# A minibinder interface with a head-tail connector protein

The target is the head-tail connector protein from Latilactobacillus.

Target sequence: MADERIAEILETVKMNLRIDWKDDDGLIKHKIKRSFKYFETITGATLDFDDDSAELELLLERVRYDWNNALDDFEVNFKREIFALIMTKAVEAEPNGED

Starting binder sequence: DERRERAIELLRRVARSRRFRDFREALEAAIAILESPSYDPELVAEVRRQAAEVRASRPDSGTAAAIVIEGLEDLAESRGSLREFIAFALAEYR

All structures and binding effects described here are computed, and none has been measured.

## Helix 4, the loop after helix 1, and helix 5

Trial 1 makes the replacement I67->W in binder helix 4, where isoleucine rests against target I82, F83 and I86. The variant is predicted to bind worse than the parent sequence, meaning the best design so far, and is dropped. It cannot be placed reliably on the target, perhaps because tryptophan is too bulky for this hydrophobic patch.

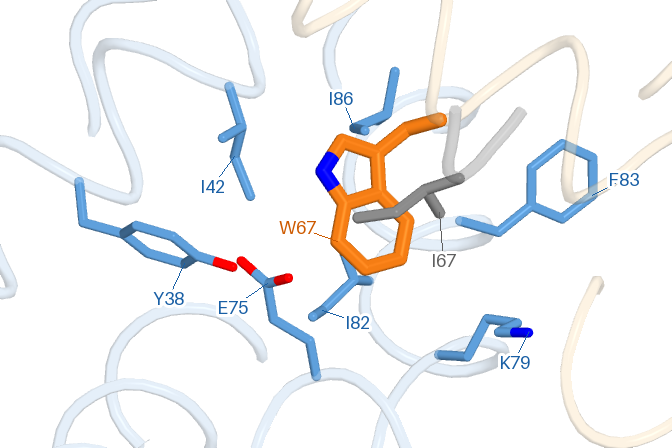
I67->W, with the old side chain in gray, the new one in orange, and target residues including I82, F83 and I86 in blue. Here and below, any dashes link polar atoms that lie close in one sampled model; the discussion ignores those that don't recur across predictions.

Trial 2 is R18->I/E84->Q. Binder loop residue R18 meets target E94 through packing, a salt bridge and a backbone hydrogen bond, while E84 in helix 5 pairs with target R80. The combination is expected to reduce affinity and is discarded. No dependable complex emerges. Lost charge pairing may be responsible, but neither replacement can be singled out.

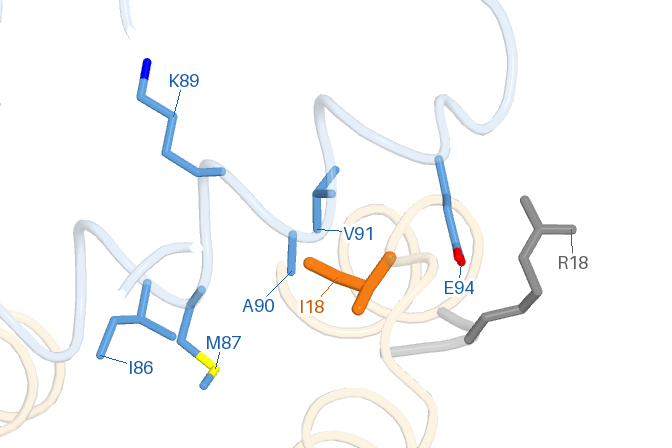
R18->I laid onto the earlier design's pose, near target A90, V91 and E94.

Trial 3, E92->R, changes a helix 5 glutamate that only grazes target T88. It scores above the parent sequence and is carried forward. The arginine lies against target A54 and forms a salt bridge with target E57, so complementary charge probably explains the gain.

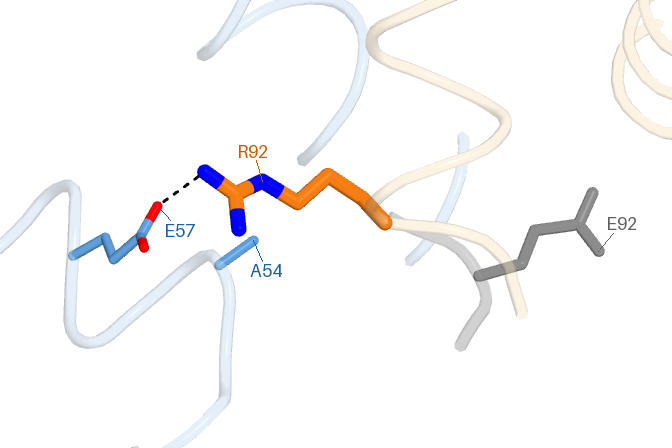
E92->R beside target A54 and E57, with the old binder laid onto the new pose.

## The loop and helix 1

Trial 4 is R19->A. This loop arginine hydrogen-bonds to the backbone of target I42 and T43 and leans on the latter. The predicted loss is large, so R19 stays. The variant has no well-defined binding position, which suggests that these hydrogen bonds, impossible for a methyl side chain, help anchor the loop.

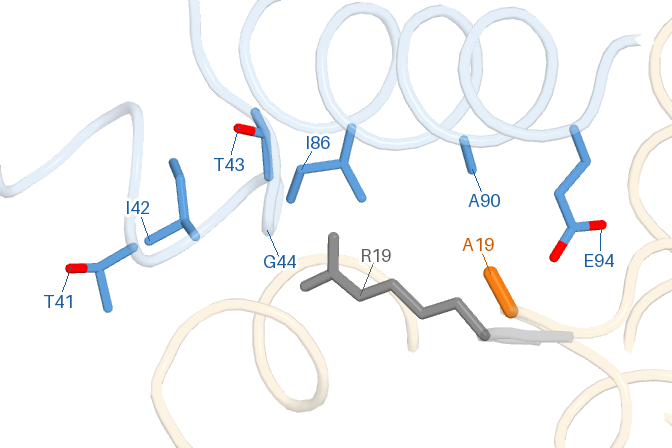
R19->A near target I42, T43 and G44.

Trial 5, F20->Y, adds a hydroxyl to the loop ring that touches target I86, M87 and A90. Predicted binding is essentially unchanged, and the parent sequence keeps F20. Tyrosine retains target I86 and A90 but leaves M87, while binder R19 loses its hold on target T43. Either aromatic ring seems acceptable.

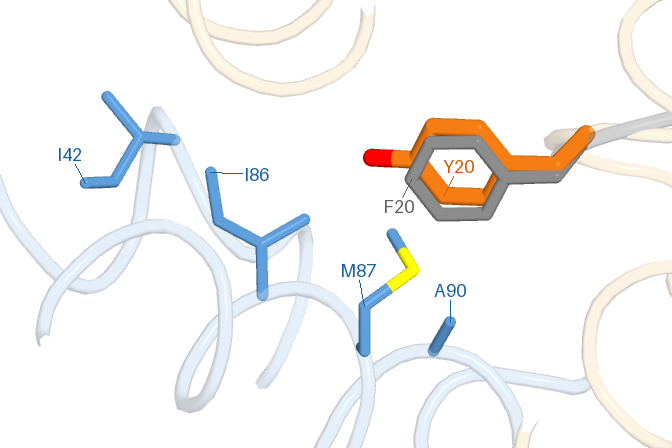
F20->Y among target I42, I86, M87 and A90.

Trial 6, R13->H/R19->L, alters the helix 1 contact with target V91 and the loop's hydrogen bonds to target I42 and T43. The variant scores far below the parent sequence and is set aside. Its placement is uncertain. Like alanine, leucine has no side-chain hydrogen-bond donor, which could explain the loss, although H13 may contribute.

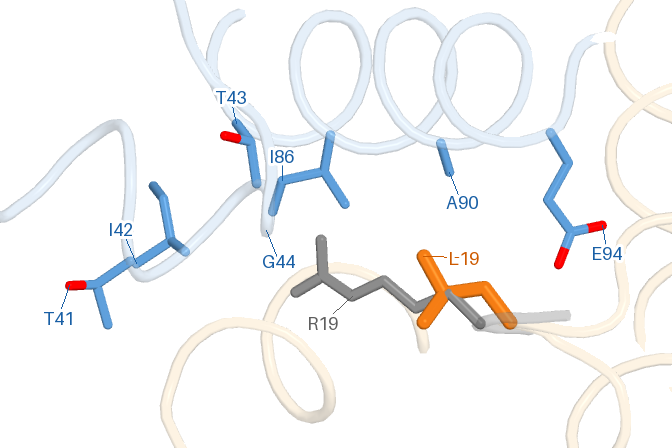
R19->L near target I42, T43 and G44.

## The faces of helices 4 and 5

Trial 7, A66->R/A89->L, enlarges alanines in helices 4 and 5, neither in steady contact with the target. The pair is expected to enhance affinity greatly, and both enter the parent sequence. R66 forms a salt bridge with target E75, and L89 covers target F83, A84 and M87, although binder E84 loses its bridge to target R80. Charge pairing and nonpolar burial may both help.

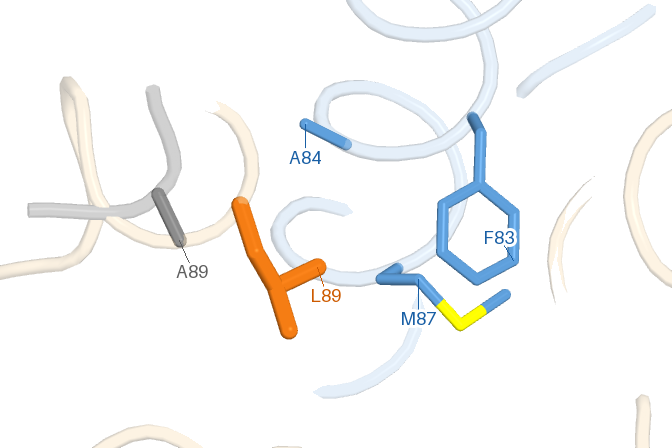
A89->L beside target F83, A84 and M87.

Trial 8 is R66->Y/D74->L, at helix 4 positions that form salt bridges with target E75 and R80, respectively. The modelled interface deteriorates sharply, and neither replacement is kept. Y66 finds no lasting partner, while L74 touches target R80 but cannot balance its charge. This part of the target appears to favor opposite charges over packing alone.

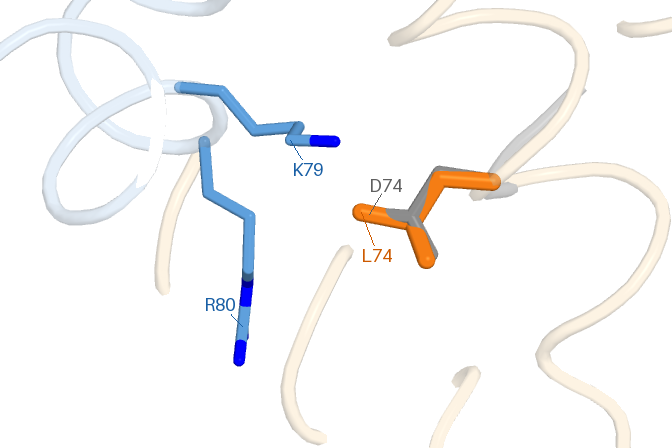
D74->L beside target K79 and R80.

Trial 9 is L72->A/L89->F. L72 in helix 4 touches target F83, and L89 in helix 5 touches target F83, A84 and M87. The variant is predicted to bind far worse and is dropped. No convincing bound arrangement is found. Alanine might leave a cavity, or the rigid phenylalanine might crowd the target helix.

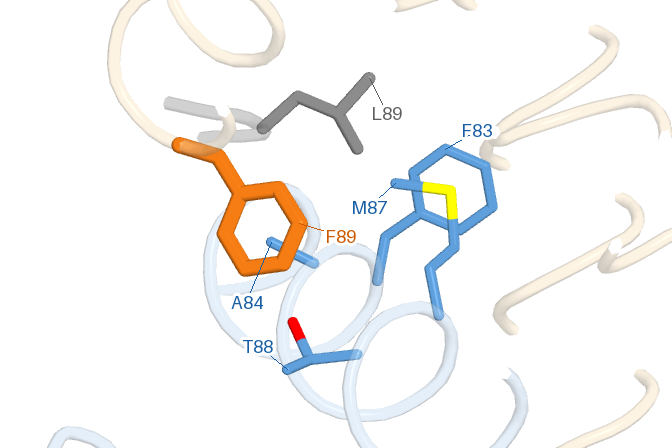
L89->F near target F83, A84, M87 and T88.

Trial 10 is G71->A/F85->M/Y93->L. G71 in helix 4 brushes target F83, F85 in helix 5 lies against target R80 and F83, and Y93 in the terminal loop meets target T88. A large predicted loss leaves the parent sequence unchanged. A71 and M85 both touch target F83, binder I67 and L72 lose it, and L93 scarcely reaches target T88. The added methyl at 71 may displace neighboring packing, though the removed rings could matter as much.

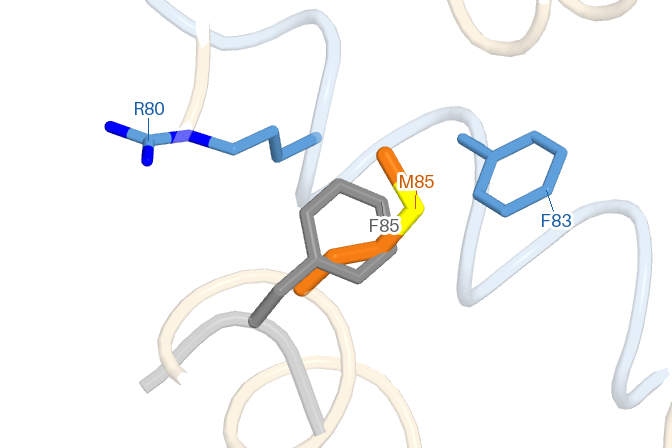
F85->M beside target R80 and F83.

## The loop and the surrounding helices

Trial 11, F20->K, replaces the loop ring that now contacts target I86 and A90. It is expected to reduce affinity greatly, so F20 remains. The complex can no longer be modelled with confidence. Since tyrosine is tolerated, the likely problem is exchanging a ring for a flexible, charged chain on a nonpolar surface.

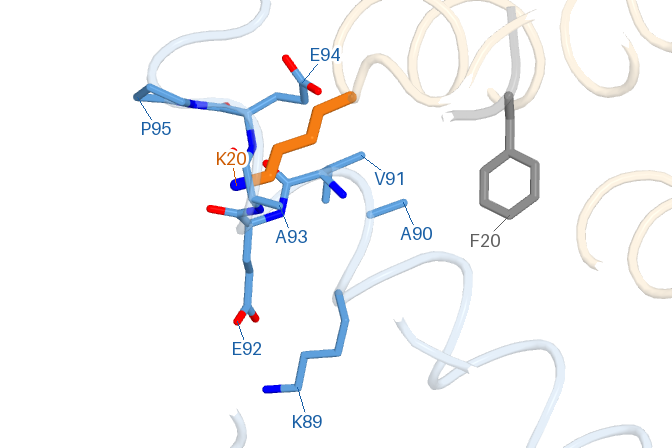
F20->K laid onto the earlier design's pose, near target A90, V91 and E94.

Trial 12 is R19->Q/A64->F/R92->Y. Loop residue R19 bonds to the backbone of target I42 and T43, and A64 in helix 4 touches target I42. R92 in helix 5 bonds to the target D52 backbone, rests on target S53 and A54, and pairs with target E57. The variant scores below the parent sequence and is discarded. Q19 keeps the bond to target T43 and touches target A90, F64 spans target I42 and I86, and Y92 only skims target T88. Glutamine may partly substitute for arginine, but the added packing apparently does not repay the lost polar contacts.

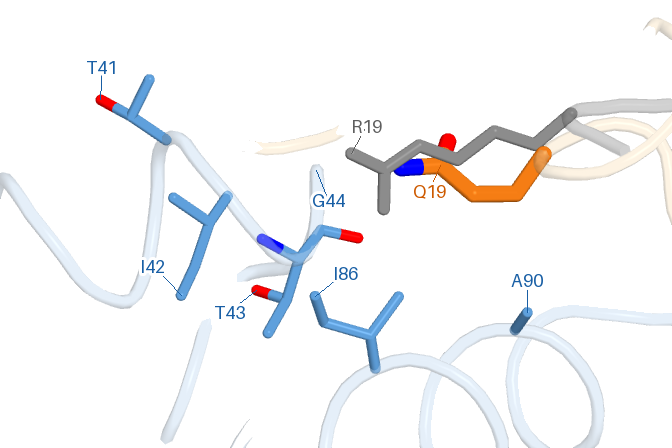
R19->Q near target I42, T43 and A90.

Trial 13 is E9->D/S17->H/L82->E. Loop residue S17 touches target E94, whereas E9 in helix 1 and L82 in helix 5 have no regular target partner. The modelled interface improves, and all three join the parent sequence. H17 bonds to the backbone of target E94 and lies against target E94 and G97, E82 pairs with target R80, and D9 remains unengaged. Binder R13 and R16 also gain salt bridges to target E98. The benefit may come from several of these contacts.

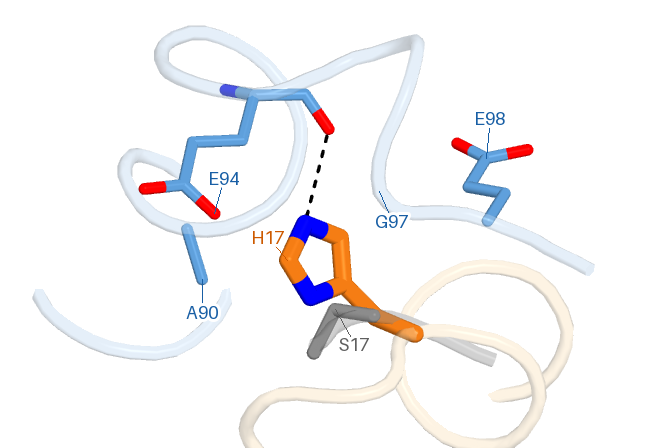
S17->H among target A90, E94, G97 and E98.

Trial 14, E82->Q, neutralizes the helix 5 residue paired with target R80. It scores about level with the parent sequence, which retains E82. Glutamine hardly reaches target R80, and binder E70 loses its bridge to target K79. The E82 salt bridge is therefore unlikely to explain the preceding gain alone.

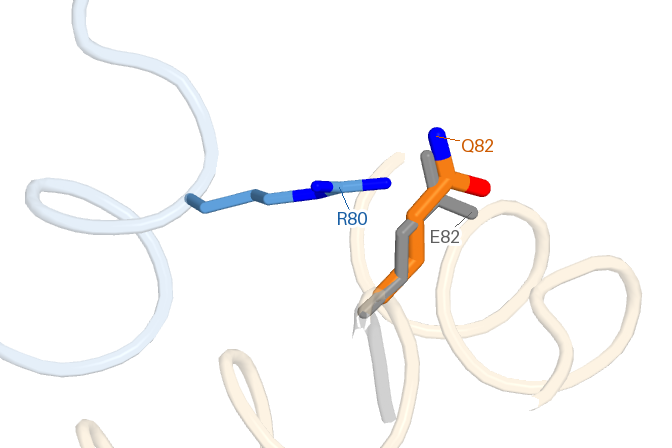
E82->Q beside target R80.

Trial 15 is H17->L/A32->P. The loop histidine contacts target E94 and G97, while A32 in helix 2 makes no consistent target contact. The variant is predicted to bind better and becomes the parent sequence. L17 gives up the hydrogen bond and settles against target A90, V91 and E94. Nonpolar packing plausibly suits this site, but P32, still without a target partner, could have an effect that contacts do not reveal.

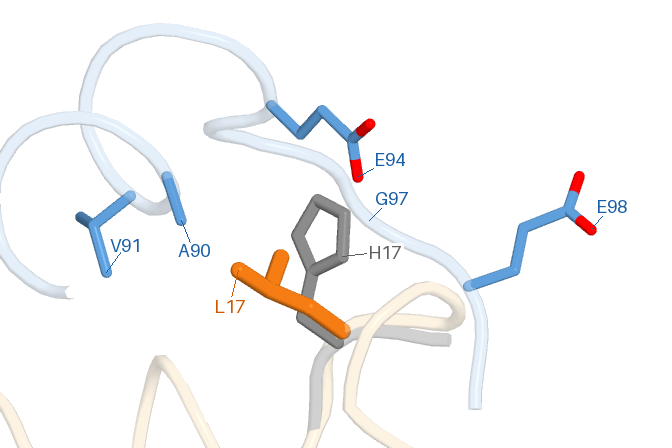
H17->L near target A90, V91, E94 and G97.

## Helix 5 and the adjoining loop

Trial 16 is L90->F/Y93->F. L90 in helix 5 sits against target F83 and A84, and loop residue Y93 against target T88. The result is a predicted loss, and neither replacement is kept. F90 adds target M87, and F93 adds target A54, A84 and L85. However, binder F85 leaves target E81, and binder R94 loses its backbone hydrogen bond to target E92. The wider packing may come at the expense of the neighboring fit.

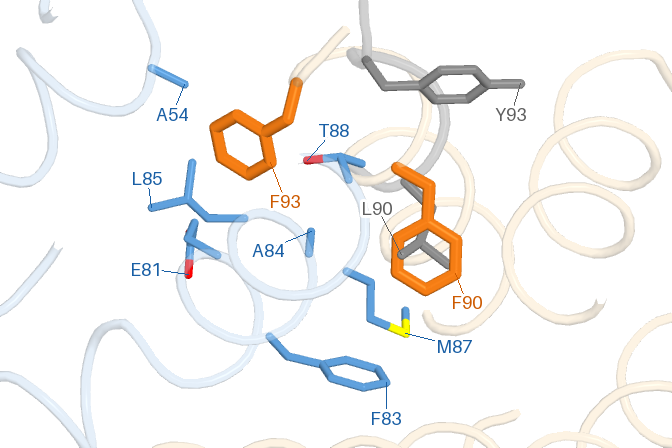
L90->F/Y93->F near target A54, F83, A84, L85, M87 and T88.

## The whole interface

The best design comes from trial 15 and is predicted to bind far better than the starting binder. It carries E9->D/S17->L/A32->P/A66->R/L82->E/A89->L/E92->R.

Final binder sequence: DERRERAIDLLRRVARLRRFRDFREALEAAIPILESPSYDPELVAEVRRQAAEVRASRPDSGTAARIVIEGLEDLAESRGSEREFIAFLLARYR

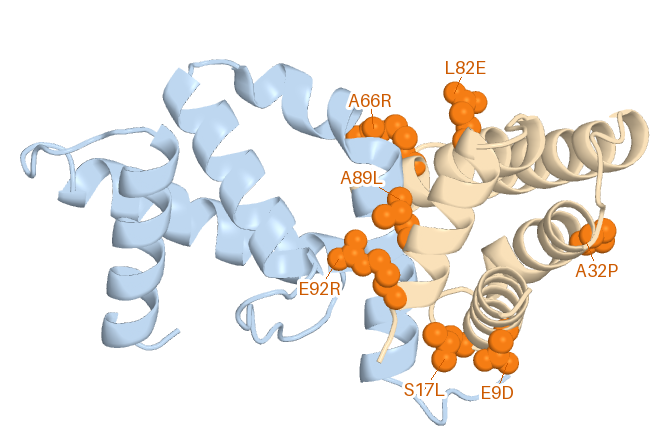
The final complex, with the target in pale blue, the binder in pale orange, and side chains that differ from the start as orange spheres.

The predictions favor nonpolar side chains along the target helix from I82 to V91. Binder I67, V68, L72 and L90 surround target F83 and I86, while binder L10, L11, V14 and L17 cover the stretch from target M87 to V91. Leucine is also favored over phenylalanine at binder 89, on the evidence of a combined trial, and in the final model it lies against target R80 and E81.

In the binder loop, the predictions favor arginine at 19 to hydrogen-bond with the target backbone, and an aromatic ring at 20. Around this core they favor complementary charges: binder R92 with target E57 and, less cleanly isolated, binder R66 and D74 with target E75 and R80. The charge at binder 82 appears optional.

The changes to avoid, by these predictions, are tryptophan at binder 67, a nonpolar residue at 19, lysine at 20, and trading the favored salt bridges for hydrophobic side chains. Extra ring contacts alone do not ensure better predicted binding.